Swaps in a minibinder against a DED domain-containing protein

The target is a DED domain-containing protein from Didymodactylos carnosus.

Target sequence: MDNECEFRKILLDTKFKLSDDDKQNLMFIIGSDVAKNLENSELTKVFEALIQRNKLSSNDLNYLIVRLETIKRHDLAENLKRN

Starting minibinder: MSEEEIAEALLKVFREYKGKVKRKGRHVSLEDEDGTSRIIAVVDGNKLSMHAFVNGEELLPLGANPKDGVEVNSEEEVKEIARKFIEKFRKALQ

Structure prediction before any mutation:
């Protein structure tokens, strides 16, 4: 049905499986790829910024996969690769 | 070697290069002056991995960077690995 709705559900599910430390490490790695003052922003807002900049889409999750691998959350990266 | 010792060695090496050097816990970064490239070093126990990004895209492959990192046993090893990675990355950008 709604590919965009399923895509956003996948991002939300990923967010809820991240620890607070994981979220902050991920934000550190994303860094200057989004607006400078997103340190205090909810991760959902960061995902939206990445979508708007064409770094994430329903057909290409590689940006997030690579960064999950970088913070050593290989389990979450593998989950995204299956989708 | 402890994570703190590895991170401190990384900071020393990264500061030898032009750019912005930052650290958050077990992550150390070197970003070039215009923000187009970024190197992330990740420390996990006595293991070190290095990742390079250009405009947010990871530049692969830059050398031996096993999924779980490379075991390091001295400050000299950390510095050697980091220098080789940075030099290879910056050469690849030319």
């Amino acid at each position: 049905m709604d590919n965009e709705c399923e895509f956003r559900k996948i991002l939300l599910d990923t967010k809820f499986k991240l620890s607070d430390d994981d979220k902050q490490n991920l934000m550190f790695i994303i860094g200057s790829d989004v607006a400078k003052n997103l340190e205090n922003s909810e991760l959902t807002k960061v995902f939206e910024a990445l979508i708007q900049r064409n770094k994430l889409s329903s057909n290409d999750l590689n940006y997030l996969i690579v960064r999950l691998e970088t913070i050593k959350r290989h389990d979450l990266a593998e989950n995204l690769k299956r989708n | 070697m402890s994570e703190e010792e590895i991170a401190e060695a990384l900071l020393k090496v990264f500061r030898e290069y032009k750019g912005k050097v930052k650290r958050k816990g077990r992550h150390v970064s070197l970003e070039d002056e215009d923000g187009t490239s970024r190197i992330i070093a990740v420390v996990d126990g006595n293991k070190l991995s290095m990742h390079a990004f250009v405009n947010g895209e990871e530049l692969l492959p830059l050398g031996a960077n096993p999924k779980d990192g490379v075991e390091v046993n001295s400050e000299e090893e950390v510095k050697e690995i980091a220098r080789k990675f940075i030099e290879k990355f910056r050469k690849a950008l030319q």

All structures and binding changes described here are computed predictions, not experimental observations.

1. The first mutant is K24F, in the binder's first strand. In the parent sequence, K24 forms a salt bridge with target D21, donates a hydrogen bond to target N25 and lies against target Q24 and F28. The swap gives a predicted loss, and the mutant cannot be placed on the target with confidence, so the starting sequence remains the parent. With no reliable structure, the reason can only be inferred. Lysine offers a flexible hydrocarbon stem to F28 and a charged tip to the polar residues nearby, whereas a rigid phenyl ring can supply neither the charge nor the hydrogen bond.

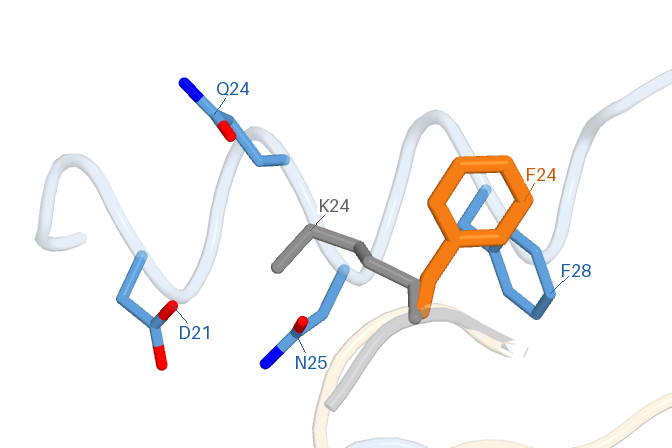
Binder K24F is overlaid on the parent's pose near target D21, Q24, N25 and F28, with the old side chain in gray, the new one in orange and target residues in blue, as in all close-ups. These views use one predicted model apiece and draw its polar contacts as dashes; the text follows the consensus of the predictions, so the two can differ.

2. V28A shortens a residue in the binder's second strand that has no consistent contact with the target. The swap is computed to be favorable, and the mutant becomes the parent sequence. Binder A28 only grazes target F28, while the salt bridge to target D21 passes from binder K24 to binder R26. So small a direct contact is unlikely to explain the result. The smaller side chain may instead let the strand and its adjoining loop settle differently against the target.

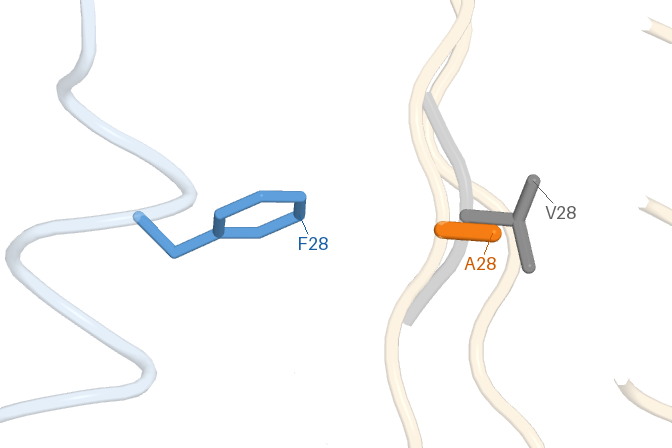
Binder V28A is shown with target F28.

3. K67L replaces a binder loop residue that rests against target H74 and makes a backbone hydrogen bond with target K72. This is predicted to impair binding, no reliable pose emerges, and K67 stays. Leucine could in principle make the same backbone bond, which suggests that the side chain matters. Lysine's charge may suit a region that includes the acidic target residues E69 and E78, although it forms no persistent salt bridge with either. A branched, nonpolar residue might also alter the shape of the loop.

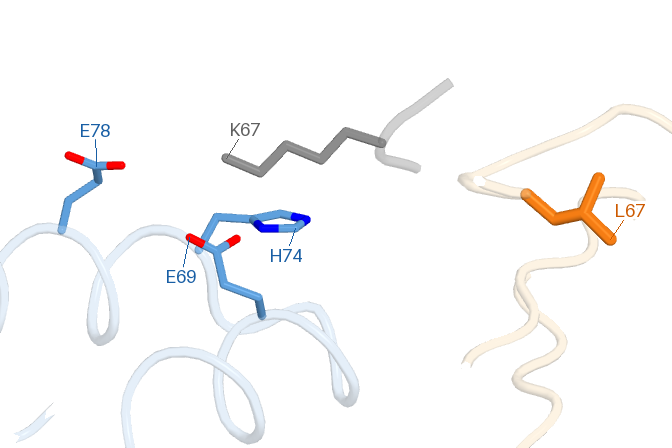
Binder K67L is superimposed on the parent's pose beside target E69, H74 and E78.

4. K22R exchanges one long cation for another in the binder's first strand, where K22 leans on target F28. Predicted binding is essentially unchanged, and the parent sequence is retained. Binder R22 meets the same ring. Both side chains can lay a hydrocarbon stem along an aromatic surface, which is probably all this contact requires.

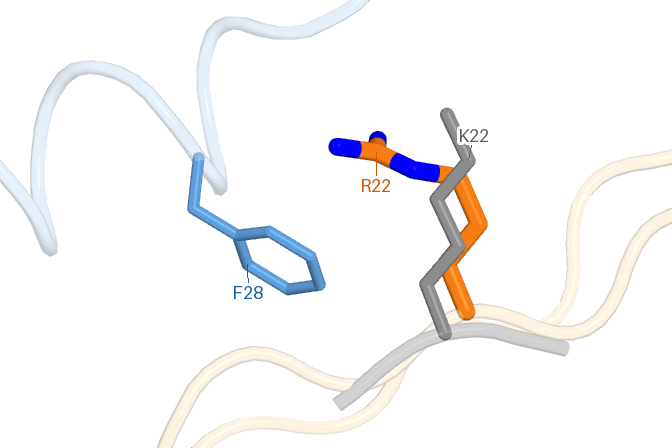
Binder K22R appears next to target F28.

5. G25K+G56M adds side chains to two binder loops. G25 has no regular target partner, and G56 makes only a backbone hydrogen bond with target R67. The pair brings a predicted gain, and both swaps are carried forward. Binder K25 forms a salt bridge with target D21 and a hydrogen bond with target Q24. Binder M56 preserves the backbone bond and reaches across target D33, K55 and Y63. Elsewhere, binder R38 picks up a hydrogen bond to the backbone of target I30, and binder K67 adds a backbone bond with target H74. Binder K24 slips away from target Q24, as does binder V42 from target K72. Complementing an acid and covering unused surface with a flexible methionine are both plausible benefits, but neither swap is tested alone, so the credit cannot be divided.

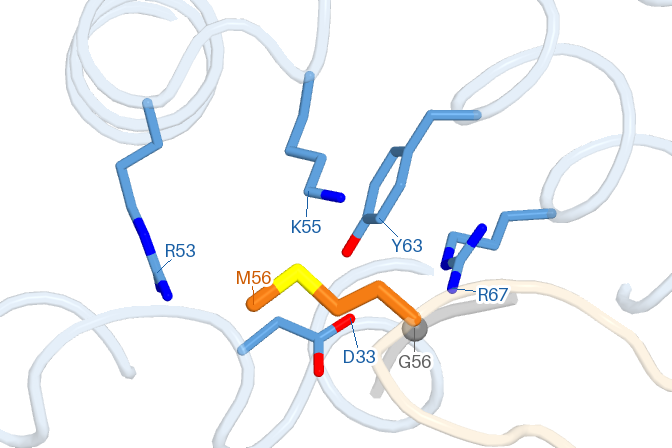
Binder G56M is drawn among target D33, R53, K55, Y63 and R67.

6. H27L alters the binder's second strand, where H27 sits against target N25 and F28 and also hydrogen-bonds to N25. The swap is predicted to improve binding and joins the parent sequence. Binder L27 touches the same residues without the hydrogen bond. Binder K24 returns to target Q24, binder K25 gives up its bond to that residue, and binder R38 gains a hydrogen bond to target S32. Leucine probably fits the hydrophobic surface around target F28 better than histidine does. A hydrogen bond at an interface replaces bonds to water, so losing one can cost little.

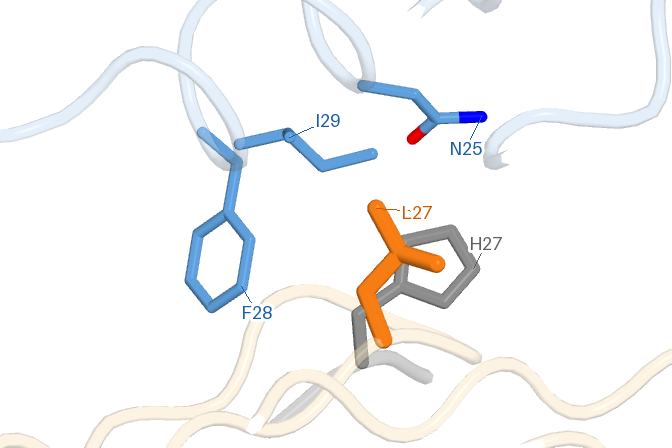
Binder H27L is shown facing target N25, F28 and I29.

7. R26K changes a binder loop residue that, in the current parent, only brushes target D21 and N25. The computed effect is neutral, so R26 stays. Binder K26 has no lasting contact with the target. The arginine's contacts seem marginal here, perhaps because binder K25 also offers a positive charge near target D21. Since both residues are cations, this mutant does not test whether the charge itself is dispensable.

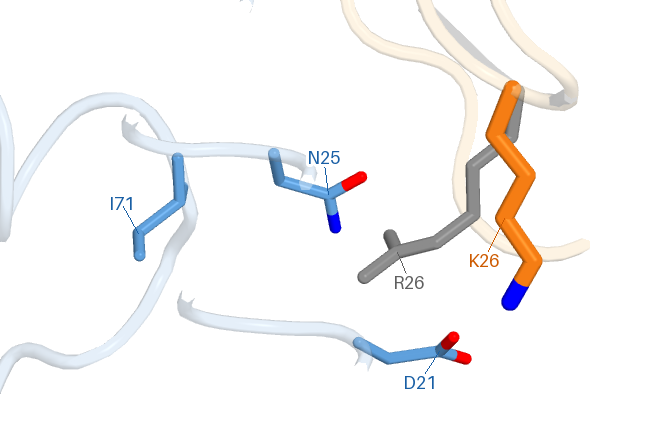
Binder R26K is pictured with target D21, N25 and I71.

8. K24R revisits the first strand, where binder K24 now lies along target Q24 and F28. There is no appreciable predicted change, and the swap is not kept. Binder R24 retains those contacts and adds a salt bridge to target D21 and a hydrogen bond to target N25. These polar links are probably exposed enough that water competes with them. Together with K24F, the result suggests that the position suits a long, flexible cation, with little preference between lysine and arginine.

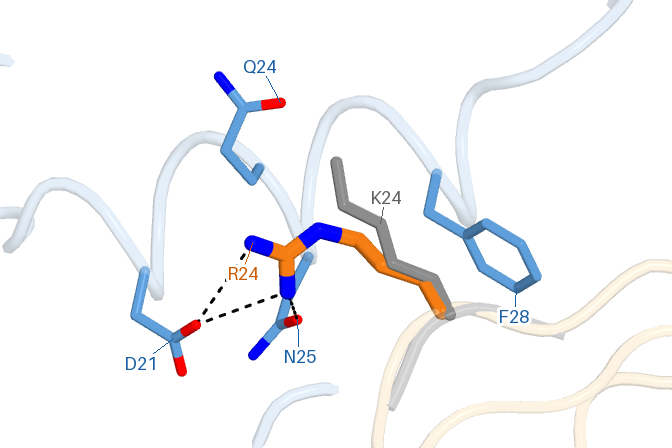
Binder K24R is shown with target D21, Q24, N25 and F28.

9. V42I adds a methyl group in the binder's third strand, where V42 touches target K72 in the model of the current parent. The swap is computed to be unfavorable and is dropped. Binder I42 contacts target T70 instead of K72. The extra bulk may crowd a region where binder S49 and H51 already meet those target residues. Even a conservative enlargement can be costly if the surfaces fit closely.

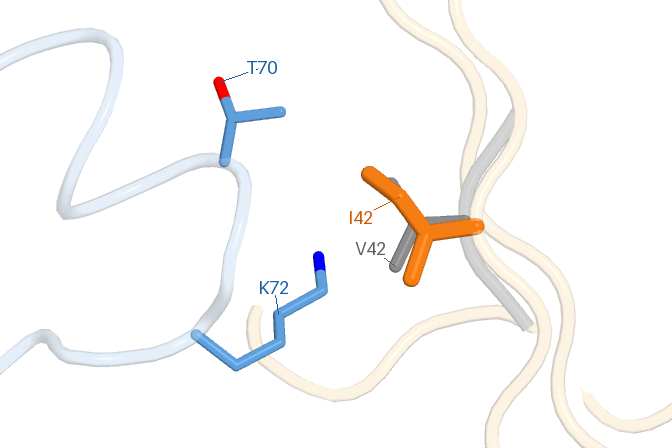
Binder V42I sits beside target T70 and K72.

10. K24R+D68N combines a strand swap with a loop swap. Binder K24 contacts target Q24 and F28, and binder D68 hydrogen-bonds to target H74. Predicted binding stays about level, leaving the parent sequence in place. Binder R24 again adds its links to target D21 and N25, while binder N68 maintains the bond to H74. Because K24R alone is also neutral, the negative charge at binder position 68 appears unnecessary, probably because an amide can make a similar hydrogen bond.

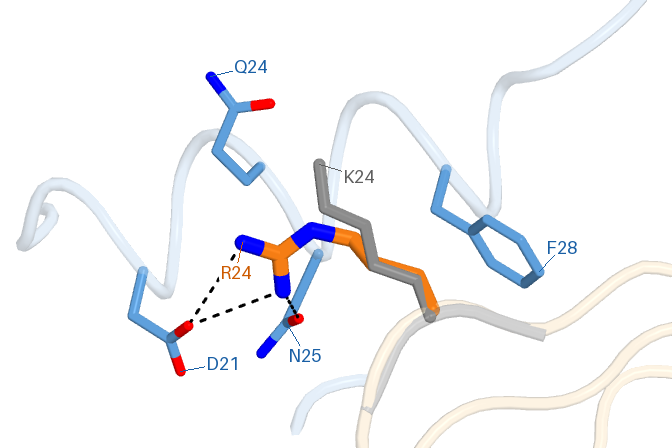
The binder's K24R swap is drawn with target D21, Q24, N25 and F28.

11. K24R+I86V pairs the same swap at binder K24, which touches target Q24 and F28, with a shortening of I86, a residue of the binder's second helix that does not engage the target. The mutant is computed to bind about as well as the parent and is set aside. Binder R24 reaches target D21 and N25 as before, and V86 makes no target contact. Binder R38 loses a hydrogen bond to the backbone of target I29. Neither that change nor the removal of a methyl group from the helix seems to matter much.

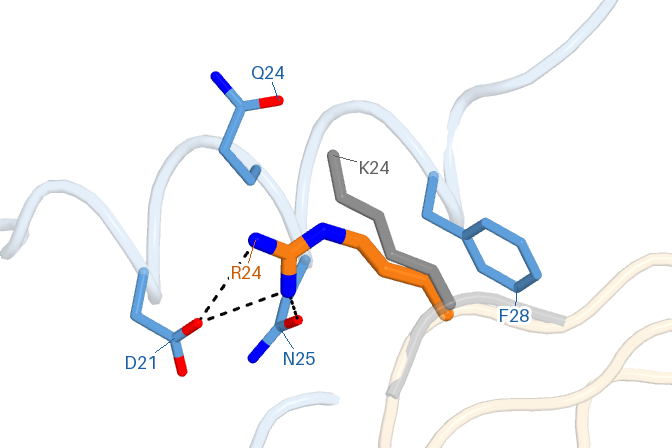
Binder K24R, from the mutant that also carries I86V, is shown near target D21, Q24, N25 and F28.

12. M50L+P61D changes a residue in the binder's fourth strand and another in a loop, neither of which has a persistent target contact. The result is a predicted gain, and this mutant becomes the parent sequence. Binder L50 and D61 also stay clear of the target, so contacts do not explain the outcome. Leucine might steady the strand that presents binder S49, H51 and F53, or aspartate might change the loop's flexibility and charge. Either swap, or both, could be responsible.

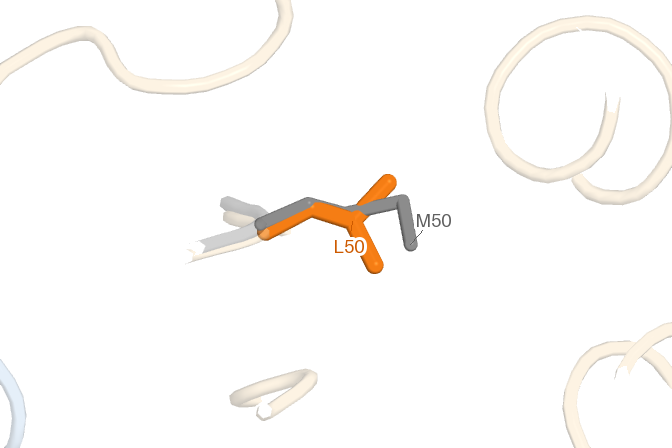
Binder M50L is shown with no target residue close enough to draw.

13. T36P+D44E swaps binder T36, in a loop, and binder D44, in the third strand. Neither regularly touches the target. The combination is predicted to impair binding and is discarded. Binder E44 reaches target K72 and P36 makes no target contact, but the hydrogen bond from binder E31 to target S32 disappears. Proline restricts the backbone and lacks an amide hydrogen, so it may distort the loop that follows E31. This mutant alone cannot separate that possibility from an effect of D44E.

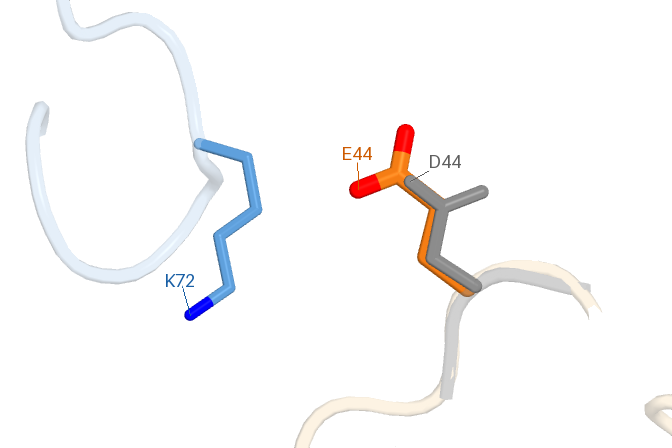
Binder D44E is shown alongside target K72.

14. K22R is now made in the updated parent, where binder K22 still rests on target F28. The predicted effect is negligible, and lysine is retained. Binder R22 keeps the ring contact and this time also donates a hydrogen bond to the backbone of F28. As at binder position 24, arginine's additional polar contact brings no computed advantage, suggesting that the contact both residues share is the useful part.

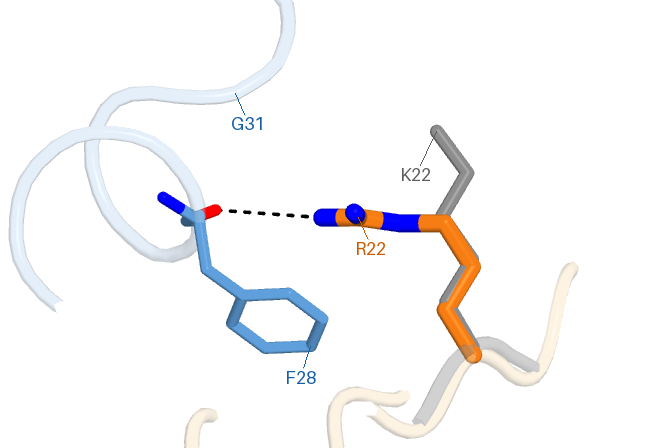
Binder K22R is drawn with target F28 and G31.

15. K22R+T36P changes binder K22, which lies against target F28, together with binder T36, which has no stable target partner. A predicted loss follows, and the parent sequence stands. Binder R22 makes the same contacts as it does alone, and P36 remains off the target. Binder E31 and R38 both lose their hydrogen bonds to target S32. Since K22R alone is neutral in this parent, the comparison implicates T36P. Both mutants containing this proline lose the E31 bond, supporting the inference that the loop positions its neighbors for target S32.

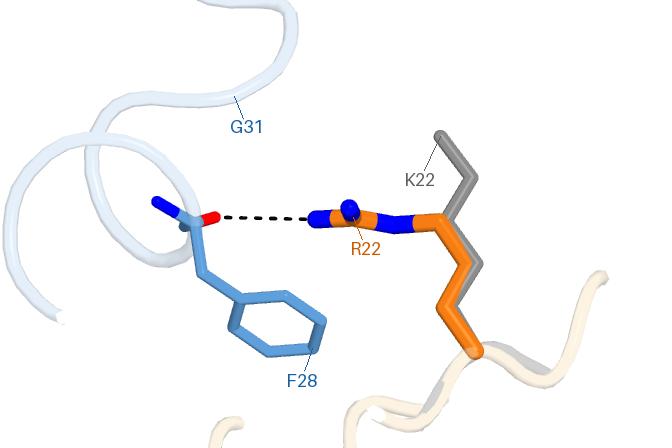
The binder's K22R swap, here accompanied by T36P, appears with target F28 and G31.

16. K12E reverses a charge in the binder's first helix, where K12 makes no sustained target contact. Computed binding hardly moves, and the swap is not adopted. Binder E12 likewise has no target partner. Both residues are compatible with an exposed helical surface, and the site is probably too far from the interface for its charge to matter.

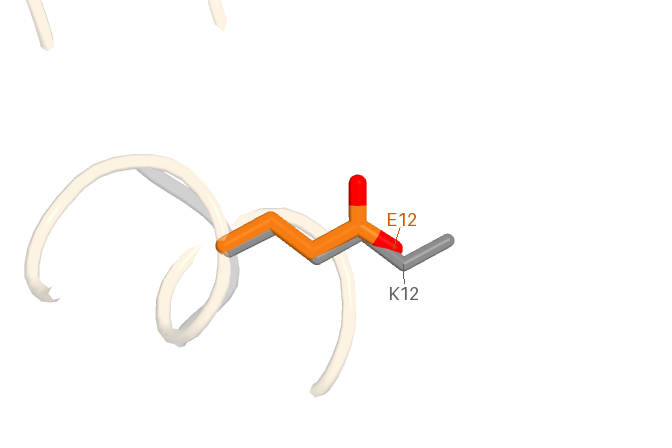
Binder K12E is shown without target residues, none being near enough to include.

17. M56F+D68N modifies two binder loop positions. M56 spans target D33, K55 and Y63 and makes a backbone hydrogen bond with target R67, while D68 only skims target H74. The pair is computed to be unfavorable, and neither swap is kept. Binder F56 has the same partners as methionine, and N68 hydrogen-bonds to H74, so the contacts reveal no obvious defect. D68N is tolerated in mutant 10, which makes M56F the likelier cause, though that comparison involves a different parent and partner swap. A rigid ring may conform to this largely charged surface less well than methionine does.

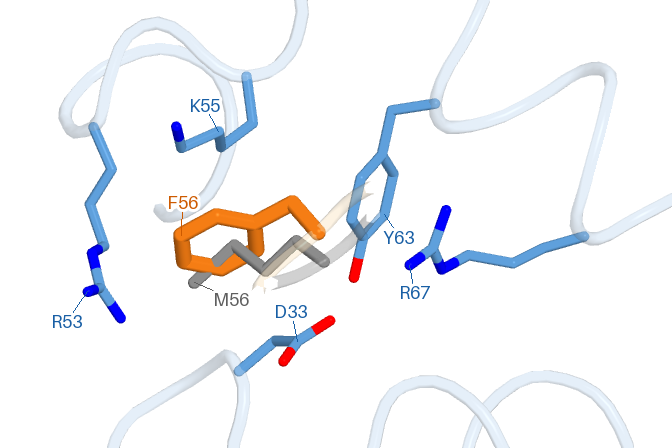
Binder M56F is surrounded by target D33, R53, K55, Y63 and R67.

The best design overall is mutant 12, which carries G25K+H27L+V28A+M50L+G56M+P61D. It shows a large predicted gain over the starting minibinder, and its interface is modelled with confidence.

Final sequence: MSEEEIAEALLKVFREYKGKVKRKKRLASLEDEDGTSRIIAVVDGNKLSLHAFVNMEELLDLGANPKDGVEVNSEEEVKEIARKFIEKFRKALQ

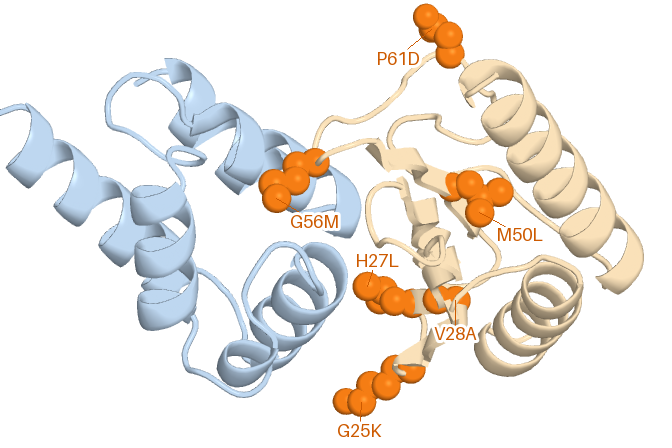
The final complex is shown with the target in pale blue, the binder in pale orange and the side chains that differ from the start as orange spheres.

The predictions favor a binder that covers the hydrophobic patch at target F28 and I29. Binder K22, K24, L27 and S29 gather around F28, and binder I40 meets I29. Leucine is preferred to histidine at binder position 27, and alanine to valine at 28. Positions 22 and 24 accept either long cation. The neighboring binder loop carries positive charge near target D21, with R26 rather than K25 making the salt bridge in the final model. Polar side chains serve the adjoining target segment: binder E31 and R38 hydrogen-bond to target S32, and R38 also engages target D33 and the backbone of I29 and I30.

Further along the interface, binder F53 lies against target V66 and R67, E58 against target V66 and H51 against target T70, while binder S49 hydrogen-bonds to target K72. These binder positions are never varied, so their ideal side chains are unknown. The models favor keeping a flexible methionine at binder position 56, over target D33, K55 and Y63, and a lysine at 67, beside target K72 and H74. Binder L50 and D61 are best retained together, although their predicted benefit is unexplained.

The predictions argue against phenylalanine at binder position 24, leucine at 67, isoleucine at 42, proline at 36 and, less certainly, phenylalanine at 56. They give little reason to swap lysine for arginine merely to add a salt bridge or hydrogen bond.